# Swapping residues in a nanobody against dihydrofolate reductase

The target is dihydrofolate reductase from Verrucomicrobiota.

Target sequence: MKAIVAIAENRIIGYRGGIPWKLPEDLRFFREITWGTTVIMGRKTYDSIGHPLPGRLNVVLTRKRFKAAGDGVLCFSDLKAAVRLCKQAEKKGGREVFVVGGACIYQALLPFCSEILITHVKGYDSLEGDTFFPPFEKEFSTKAFIRENRQMRIIRYLRGACQR

Starting nanobody, numbered sequentially rather than by an antibody scheme: QVQLQESGGGLVQPGGSLRLSCIASGRTSSIFAMGWFRQVPGKERTFVSGILFGFRLTYYVNSVKGRFTISRDRAKNTVYLQMNSLKPEDTAVYYCAAKDRRDLGLYWGQGTQVTVSS

A model of the two together, with the target as the first chain:
């Protein structure tokens, strides 16, 4: 299981239910990385996207009954059941699983992640935020560079050698 | 590496049918998903249909549900897109895509033109 996220300074991932940056190259990266995989998200994140992500199995964690029907959408109220599905998917063909937000879902599922794909957004050093990605640097101390442009830098974070 | 070769495009009348094929070659043992995207000039590629190998799950964009069927021939490393009841808005270059466990990105074919016109 992996997490994928775009963050600004101080691990900001949102403000008042939105994000102030527009990064077309990050959206293309996100699609290419997650296409053909399972994506896990909270109900608020799913509603914010407004539709199931095409070509992916959309797993939505919610305690409430969820009637947005569509191909490729599964709903779970039980975190353990969702994690079991993800482990089964990885075993049966290397079908990767990505945690795609929001903040509560990242917090709950980060302990199950082996790595984080982080887009570090440039130019938002004074941004006010109310939604944050969990602290990760202590446990995910090994870095691998992926790509960079004037607006962003993408880094793969893996658990350090002294972890598991 | 993985190489993808599309075939089966062409010119058809509205209401007609075409069957697209995509053959995967090279190091194919770790491919876990294949599918089809399409591109109209001046726009980005958009998802059409996909198949996930592990659970044999199939996906379709809403505009093609009930008209298009994706299938896989494991023995030939081939994925098909049967396109029925074709409409002028289905006119595009169709690209095969594959997802490999070893790589972060997608592999792409060179594309095949589908034209639906009277």
């Amino acid at each position: 299981m992996k997490a994928i996220v775009a963050i600004a300074e101080n691990r900001i991932i949102g403000y008042r239910g939105g994000i102030p940056w527009k990064l077309p190259e990050d959206l293309r990266f996100f699609r290419e990385i997650t296409w053909g995989t399972t994506v896990i998200m909270g109900r608020k994140t799913y509603d914010s996207i407004g539709h199931p992500l095409p070509g992916r199995l959309n797993v939505v964690l919610t305690r409430k009954r969820f009637k947005a029907a569509g191909d490729g959408v599964l709903c779970f109220s039980d975190l353990k059941a969702a994690v079991r599905l993800c482990k089964q998917a990885e075993k049966k063909g290397g079908r990767e699983v990505f945690v795609v937000g929001g903040a509560c879902i990242y917090q709950a599922l980060l302990p199950f992640c082996s790595e984080i794909l982080i887009t570090h957004v440039k130019g938002y050093d004074s941004l006010e935020g109310d939604t944050f990605f969990p602290p990760f640097e202590k446990e995910f101390s090994t870095k691998a560079f992926i790509r960079e442009n004037r607006q962003m830098r993408i880094i793969r974070y893996l658990r350090g050698a002294c972890q598991r | 590496q993985v190489q993808l070769q599309e075939s089966g495009g062409g010119l058809v009348q509205p209401g007609g049918s075409l069957r697209l094929s995509c053959i995967a070659s090279g190091r194919t043992s770790s491919i876990f998903a294949m599918g089809w995207f399409r591109q109209v000039p001046g726009k980005e590629r958009t998802f059409v249909s996909g198949i996930l190998f592990g659970f044999r799950l199939t996906y379709y964009v809403n505009s093609v549900k009930g008209r298009f069927t994706i299938s896989r021939d494991r023995a030939k490393n081939t994925v098909y897109l049967q396109m029925n009841s074709l409409k002028p808005e289905d006119t595009a270059v169709y690209y095969c895509a594959a997802k490999d466990r070893r790589d972060l990105g997608l592999y792409w074919g060179q594309g095949t033109q589908v034209t639906v016109s009277s």

All structures and outcomes here are computed predictions, not measurements, and real binding may differ.

## Step 1

Do p.Gly35Arg, p.Phe55Leu and p.Tyr59Phe together raise binding?

Prediction: They don't; they are expected to lower it, so the starting design stays the parent.

The variant cannot be placed reliably on the target. In the parent, Gly35 grazes target Trp35, Phe55 rests against target Ala89 and Arg95, and Tyr59 hydrogen-bonds to the backbone of target Leu57. Crowding by arginine or loss of the tyrosine hydroxyl could be responsible, but no swap is isolated.

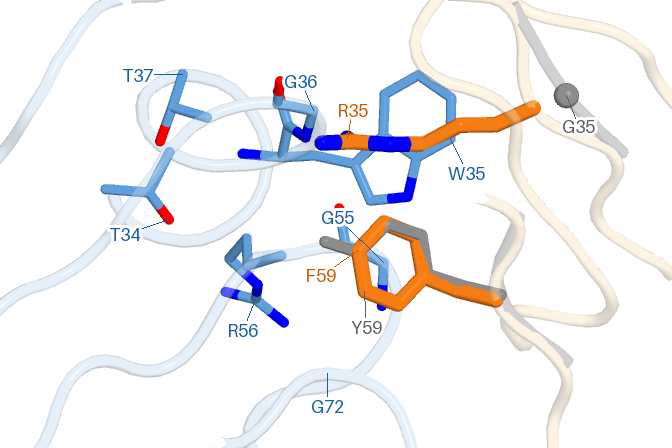
Swaps p.Tyr59Phe and p.Gly35Arg are laid onto the parent's pose near target Trp35, Gly55 and Arg56, with old side chains gray, new ones orange and target residues blue. Here and below, any dashes link polar atoms that lie close in one sampled model; only those that persist from model to model count as bonds in the text.

## Step 2

For binding, is the variant with p.Phe55Leu, p.Tyr59Ile and p.Arg101Glu an upgrade or a downgrade?

Prediction: Neither; it is modelled as a sideways move, and the parent stays.

Binder Leu55 keeps target Ala89 but loses Arg95, while binder Ile59 retains only target Arg56. Binder Glu101 gives up arginine's hydrogen bond to the backbone of target Gly93. The contacts do not explain why this thinner interface fares about as well.

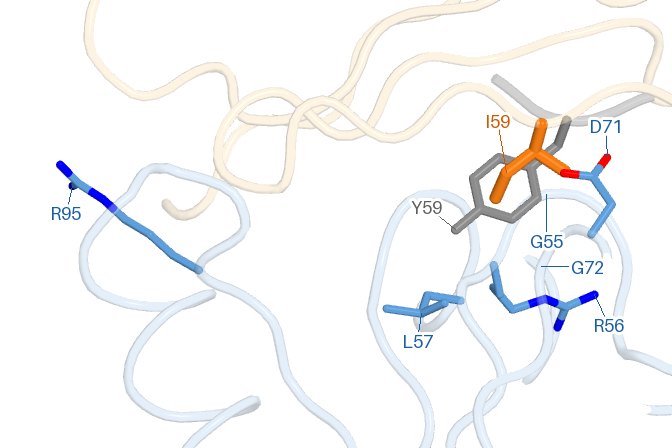
Swap p.Tyr59Ile is shown beside target Gly55, Arg56 and Leu57.

## Step 3

After p.Leu52Glu, how well does the nanobody bind?

Prediction: Probably better than before, and this variant becomes the parent.

Binder Leu52, in CDR2, lies against target Gly36 and Arg95. Glutamate keeps the contact with Arg95 and adds a salt bridge to it. Pairing a negative side chain with that positive one likely accounts for the gain.

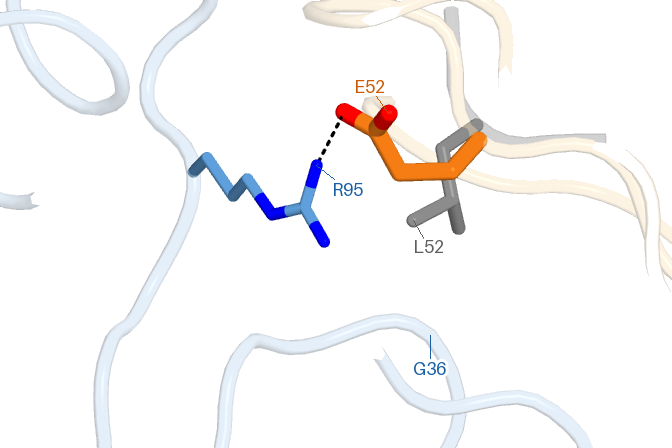
Swap p.Leu52Glu is shown with target Gly36 and Arg95.

## Step 4

Is the variant with p.Glu52Leu and p.Leu106Glu worth pursuing for binding?

Prediction: No, it is expected to bind far worse and is dropped.

No dependable pose emerges. The reversion removes the charge that pairs with target Arg95, while CDR3 gains an acid where binder Leu106 meets target Glu32 and Trp35. Only Glu106 distinguishes this variant from the starting design, which does find a pose, so repulsion from target Glu32 is a plausible contributor.

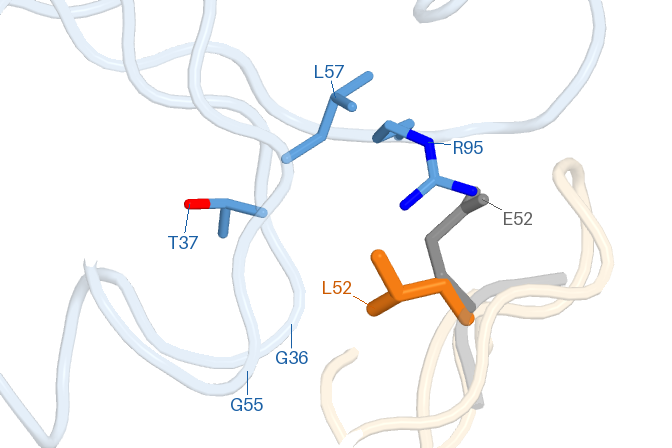
Swap p.Glu52Leu appears among target Gly36, Thr37 and Arg95.

## Step 5

Do p.Ala33Ile and p.Glu52Gln bring about stronger binding than the parent's?

Prediction: No, computed binding weakens, and neither is kept.

Binder Ile33, in CDR1, sits against target Trp35 and Gly36, which alanine only brushes. Binder Gln52 still meets target Arg95, but through a neutral hydrogen bond instead of a salt bridge. Losing the charge pair may outweigh the added packing, though isoleucine could carry its own cost.

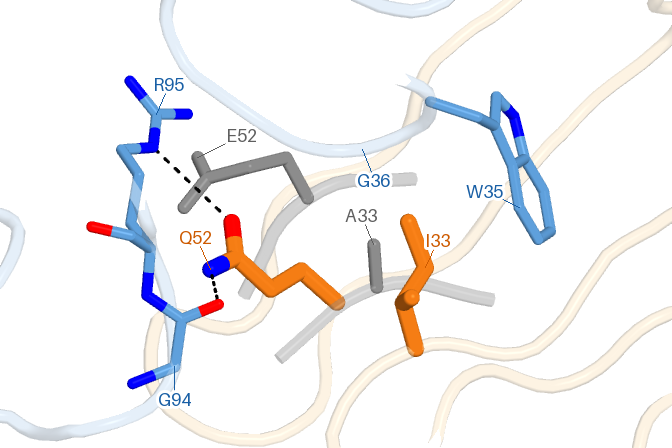
Swaps p.Glu52Gln and p.Ala33Ile are drawn with target Trp35, Gly36 and Arg95.

## Step 6

Does p.Tyr59Leu raise binding?

Prediction: It doesn't; modelled binding falls sharply, so tyrosine stays.

In the parent's CDR2, Tyr59 lies along target Gly55 and Arg56 and hydrogen-bonds to the backbone of target Leu57. With leucine, the nanobody has no convincing placement. This target loop seems to suit tyrosine's reach, flat ring and hydroxyl, although the isoleucine tolerated amid other swaps in step 2 suggests that context matters.

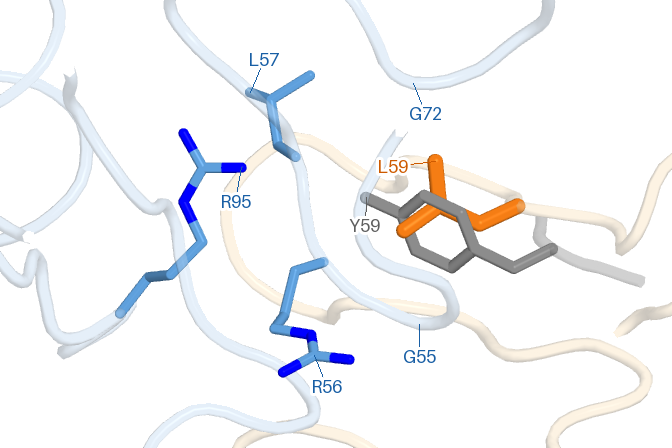
Swap p.Tyr59Leu is shown near target Gly55, Arg56 and Leu57.

## Step 7

Is the variant with p.Phe55Asp and p.Ala97Val an upgrade or a downgrade for binding?

Prediction: A large downgrade is expected, and the parent stands.

The complex becomes too uncertain to read. In the parent, Phe55 of CDR2 touches Ala89 in a target helix, along with target Arg95, and Ala97 of CDR3 just reaches target Trp35. Aspartate may forfeit useful nonpolar contact, valine may crowd the tryptophan, or both.

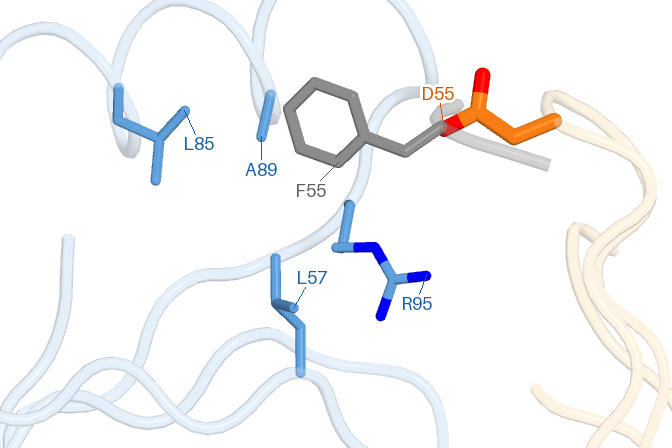
Swap p.Phe55Asp appears with target Leu85, Ala89 and Arg95.

## Step 8

After p.Leu104Ile and p.Gly105Asp, how well does the nanobody bind?

Prediction: Probably far less well than before, so both are discarded.

In CDR3, Ile104 keeps leucine's contact with target Ile146 and adds target Phe29, Ile33 and Arg156. Binder Asp105 forms a salt bridge with target Arg147. Meanwhile, backbone hydrogen bonds between binder Arg45 and target Arg31, and between binder Lys99 and target Glu32, disappear. The contacts do not readily explain so large a drop; the loop may need glycine's flexibility.

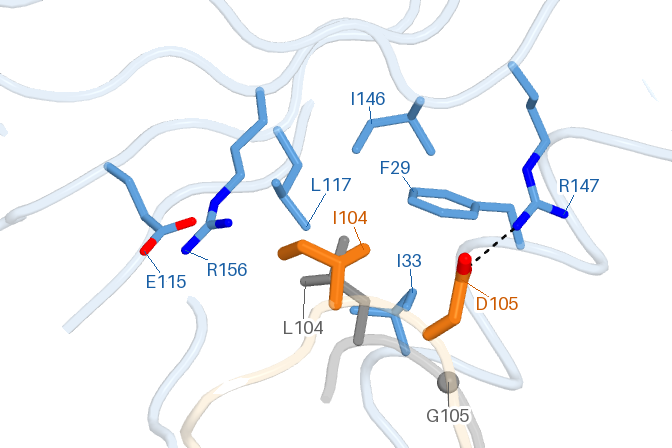
Swaps p.Leu104Ile and p.Gly105Asp are shown among target Phe29, Ile33, Ile146, Arg147 and Arg156.

## Step 9

Is the p.Leu104Glu variant worth pursuing for binding?

Prediction: No, it is modelled to bind much worse, and leucine stays.

The parent's Leu104 makes a hydrophobic contact with target Ile146, whereas the variant yields no trustworthy pose. Moving a carboxylate out of water onto this nonpolar surface is probably costly, even with target Arg156 nearby.

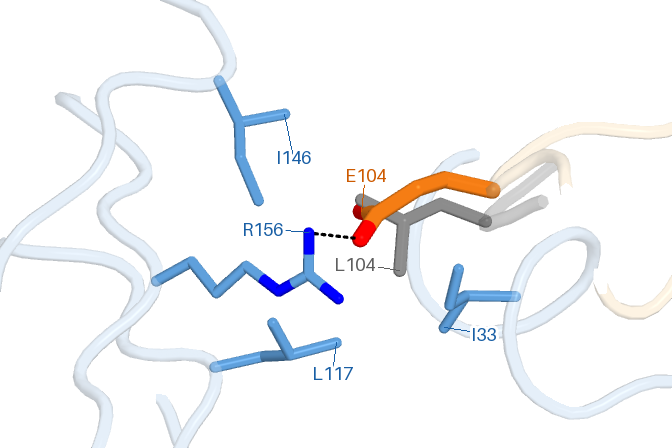
Swap p.Leu104Glu is drawn beside target Ile33, Leu117, Ile146 and Arg156.

## Step 10

Does p.Tyr59Gln give stronger binding than the parent's?

Prediction: No, binding is expected to weaken, and the swap is dropped.

Binder Gln59 touches target Gly55 and hydrogen-bonds to the backbone of target Gly55 and Arg56. It loses tyrosine's packing against target Arg56 and its bond to target Leu57. New polar contacts apparently do not make up for the broad aromatic side chain.

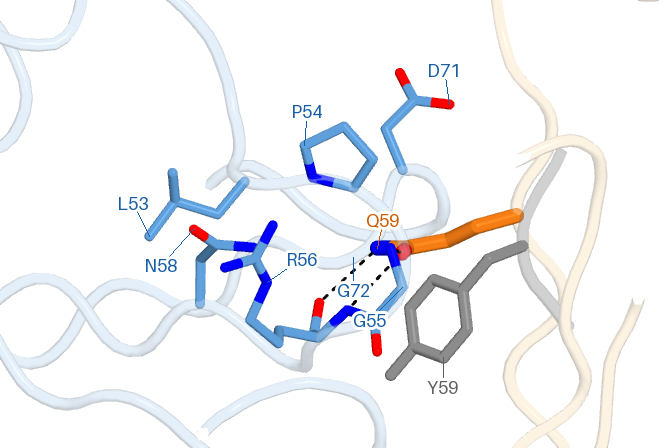
Swap p.Tyr59Gln appears alongside target Pro54, Gly55 and Arg56.

## Step 11

Do p.Ala33Ser and p.Lys99Arg raise binding?

Prediction: They are expected to, and both pass into the new parent.

Binder Ser33 turns alanine's faint contact into a hydrogen bond to the backbone of target Gly36. In CDR3, Lys99 bonds to the backbone of target Glu32 and Ile33, whereas Arg99 bonds to that of Ile33 and Trp35 and lies against both. Salt bridges also appear from binder Glu44 to target Arg31 and from binder Asp103 to target Arg156. Exposed backbone where this target helix ends plausibly suits both donors, but their contributions cannot be separated.

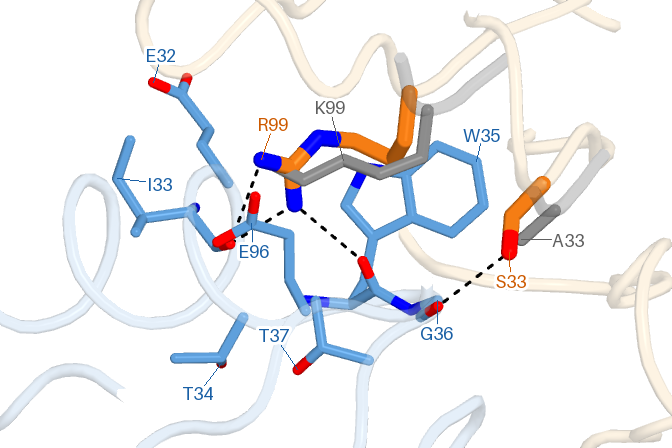
Swaps p.Lys99Arg and p.Ala33Ser are shown with target Glu32, Ile33, Trp35 and Gly36.

## Step 12

For binding, is the variant with p.Leu104Tyr and p.Leu106Glu an upgrade or a downgrade?

Prediction: It is computed to be a steep downgrade, and neither swap is kept.

The parent's Leu104 now contacts target Lys2, Leu117 and Arg156, and its Leu106 covers target Glu32 and Trp35. The variant has no reliable placement. As in step 4, an acid beside target Glu32 is suspect, though tyrosine's bulk may also hurt.

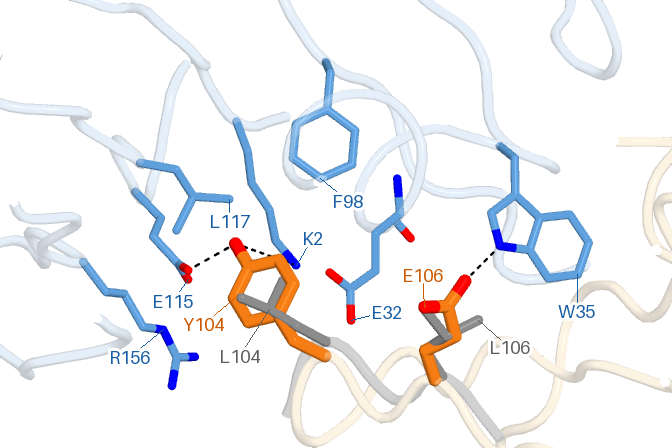
Swaps p.Leu104Tyr and p.Leu106Glu appear near target Lys2, Glu32, Trp35 and Leu117.

## Step 13

After p.Ser33Asn, p.Ala97Val and p.Leu106Val, how well does the nanobody bind?

Prediction: Probably much less well than before, so the parent is unchanged.

No clear pose is found. All three positions face one stretch of the target: binder Ser33 meets target Gly36, while binder Ala97 and Leu106 touch target Trp35. Reshaping them together may spoil a close fit. Binder Val97 also features in step 7's loss, but in neither case is it tested alone.

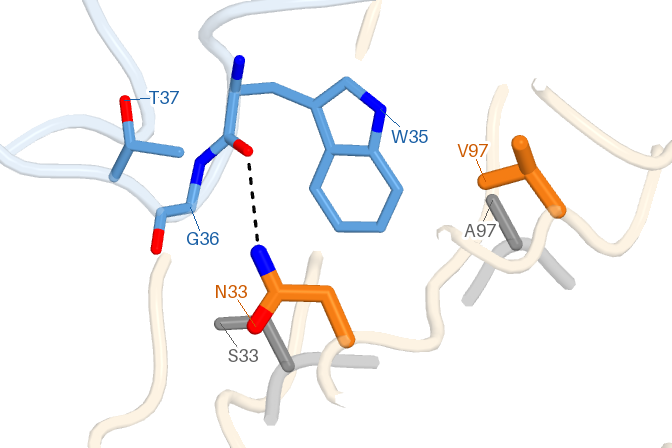
Swaps p.Ser33Asn and p.Ala97Val are drawn with target Trp35, Gly36 and Thr37.

## Step 14

Is the variant with p.Phe32Tyr, p.Ser33Thr and p.Leu106Pro worth pursuing for binding?

Prediction: Yes, it is expected to bind better and becomes the parent.

In CDR1, Tyr32 keeps phenylalanine's contacts with target Thr37, Gly94 and Glu96, reaches target Arg95 and adds a hydrogen bond to Glu96. Binder Thr33 preserves the bond to target Gly36 and gains contact with target Trp35. Binder Pro106 covers target Glu32 and Trp35, as leucine does. Elsewhere, binder Arg99 gains a salt bridge to target Glu96, while binder Asp103 loses its own. The added hydroxyl and methyl may refine the fit, but credit belongs to the combination.

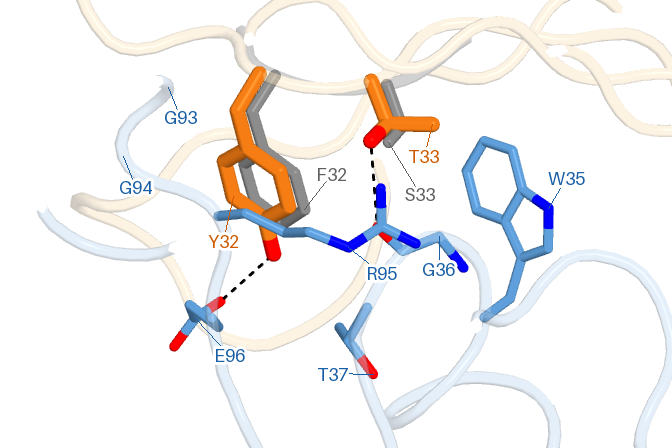
Swaps p.Phe32Tyr and p.Ser33Thr are shown among target Trp35, Gly36, Thr37, Arg95 and Glu96.

## Step 15

Do p.Thr33Tyr, p.Met34Phe and p.Arg101Tyr produce stronger binding than the parent's?

Prediction: No, modelled binding weakens greatly, and all are dropped.

Binder Tyr33 still touches target Gly36, but loses target Trp35 and moves its hydrogen bond to the backbone of target Gly55. Binder Tyr32 slips off target Thr37. Binder Phe34 makes no consistent contact, and binder Tyr101 meets target Gly94 much as arginine does. The added bulk may distort CDR1.

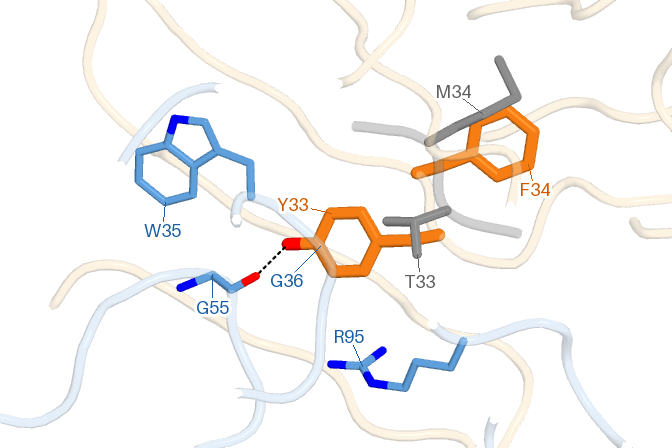
Swaps p.Thr33Tyr and p.Met34Phe appear with target Trp35, Gly36 and Gly55.

## Step 16

Do p.Tyr32Ile, p.Ala98Glu and p.Leu104Asn raise binding?

Prediction: They don't; a large fall is expected, and the parent stays.

The variant's position on the target is uncertain. Binder Ile32 lacks the ring and hydroxyl that engage target Glu96 and its neighbours. Binder Glu98 adds charge where alanine skims target Trp35, and binder Asn104 is polar where leucine meets target Ile33 and Leu117. Any of these could contribute.

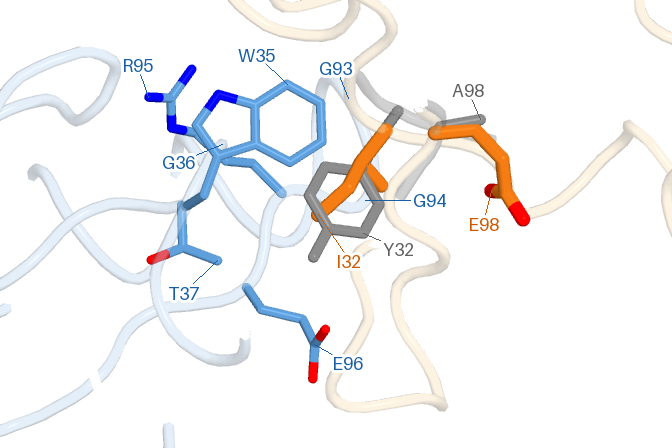
Swaps p.Tyr32Ile and p.Ala98Glu are laid onto the parent's pose near target Trp35, Thr37, Arg95 and Glu96.

## Step 17

Is the p.Gly54Asp variant an upgrade or a downgrade for binding?

Prediction: It is modelled as a downgrade, so glycine stays.

Binder Gly54, in CDR2, lightly touches target Lys92 and Gly93. Aspartate only brushes target Gly93, Gly94 and Arg95, forming no salt bridge, while binder Phe55 loses target Ala89 and Lys92. Replacing glycine may reshape the turn that holds this ring against the target helix.

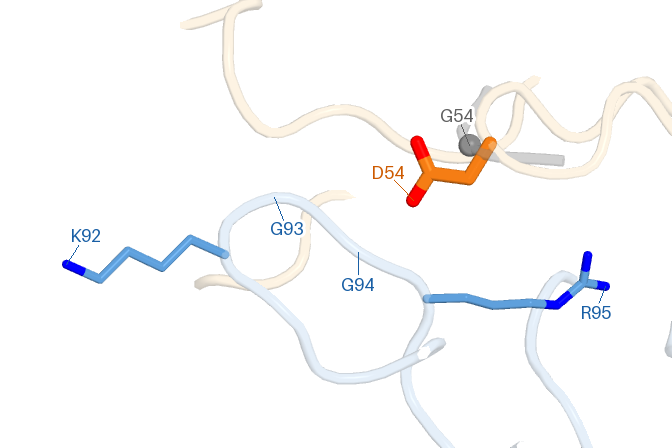
Swap p.Gly54Asp is shown beside target Lys92, Gly93, Gly94 and Arg95.

## The final design

The best design comes from step 14 and carries p.Phe32Tyr, p.Ala33Thr, p.Leu52Glu, p.Lys99Arg and p.Leu106Pro relative to the start. It is predicted to bind far better than the starting nanobody, with a confidently modelled interface.

Final sequence: QVQLQESGGGLVQPGGSLRLSCIASGRTSSIYTMGWFRQVPGKERTFVSGIEFGFRLTYYVNSVKGRFTISRDRAKNTVYLQMNSLKPEDTAVYYCAARDRRDLGPYWGQGTQVTVSS

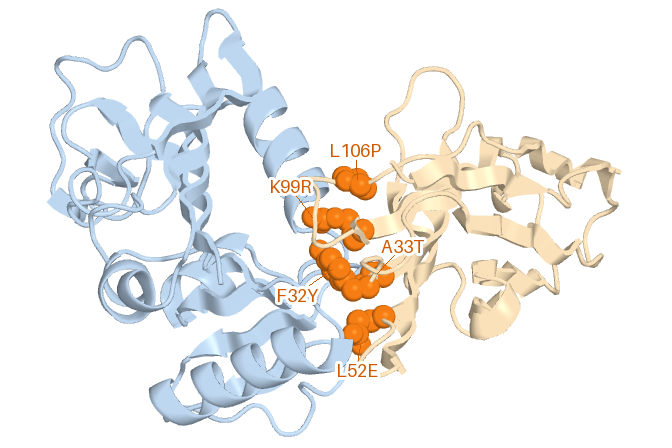
The whole final complex shows the target in pale blue and the binder in pale orange, with side chains that differ from the start as orange spheres.

## What does this target want from a binder?

The predictions favor a close fit around target Trp35, supplied by binder Thr33, Ala97, Arg99 and Pro106 with framework Phe37 and Phe47. They also favor a small hydroxyl side chain at binder position 33 and arginine at 99 to bond with the nearby target backbone, though these gains come from combined swaps.

At target Arg95 and Glu96, they favor complementary partners. Binder Glu52, paired with Arg95, is the only gain isolated by a single swap, while binder Tyr32 and Arg99 engage Glu96. Around this core, the favored binder keeps Tyr59 along target Gly55 and Arg56, Phe55 on the helix bearing target Ala89, and Leu104 against target Ile33 and Leu117.

The predictions disfavor acids at binder positions 54, 104 and 106, and leucine or glutamine at 59. Less certainly, they disfavor larger residues than threonine at 33, valine at 97 and aspartate at 55 or 105. Extra contacts alone do not ensure better predicted binding: the favored swaps mostly preserve existing packing while adding a well-placed charge or hydrogen bond.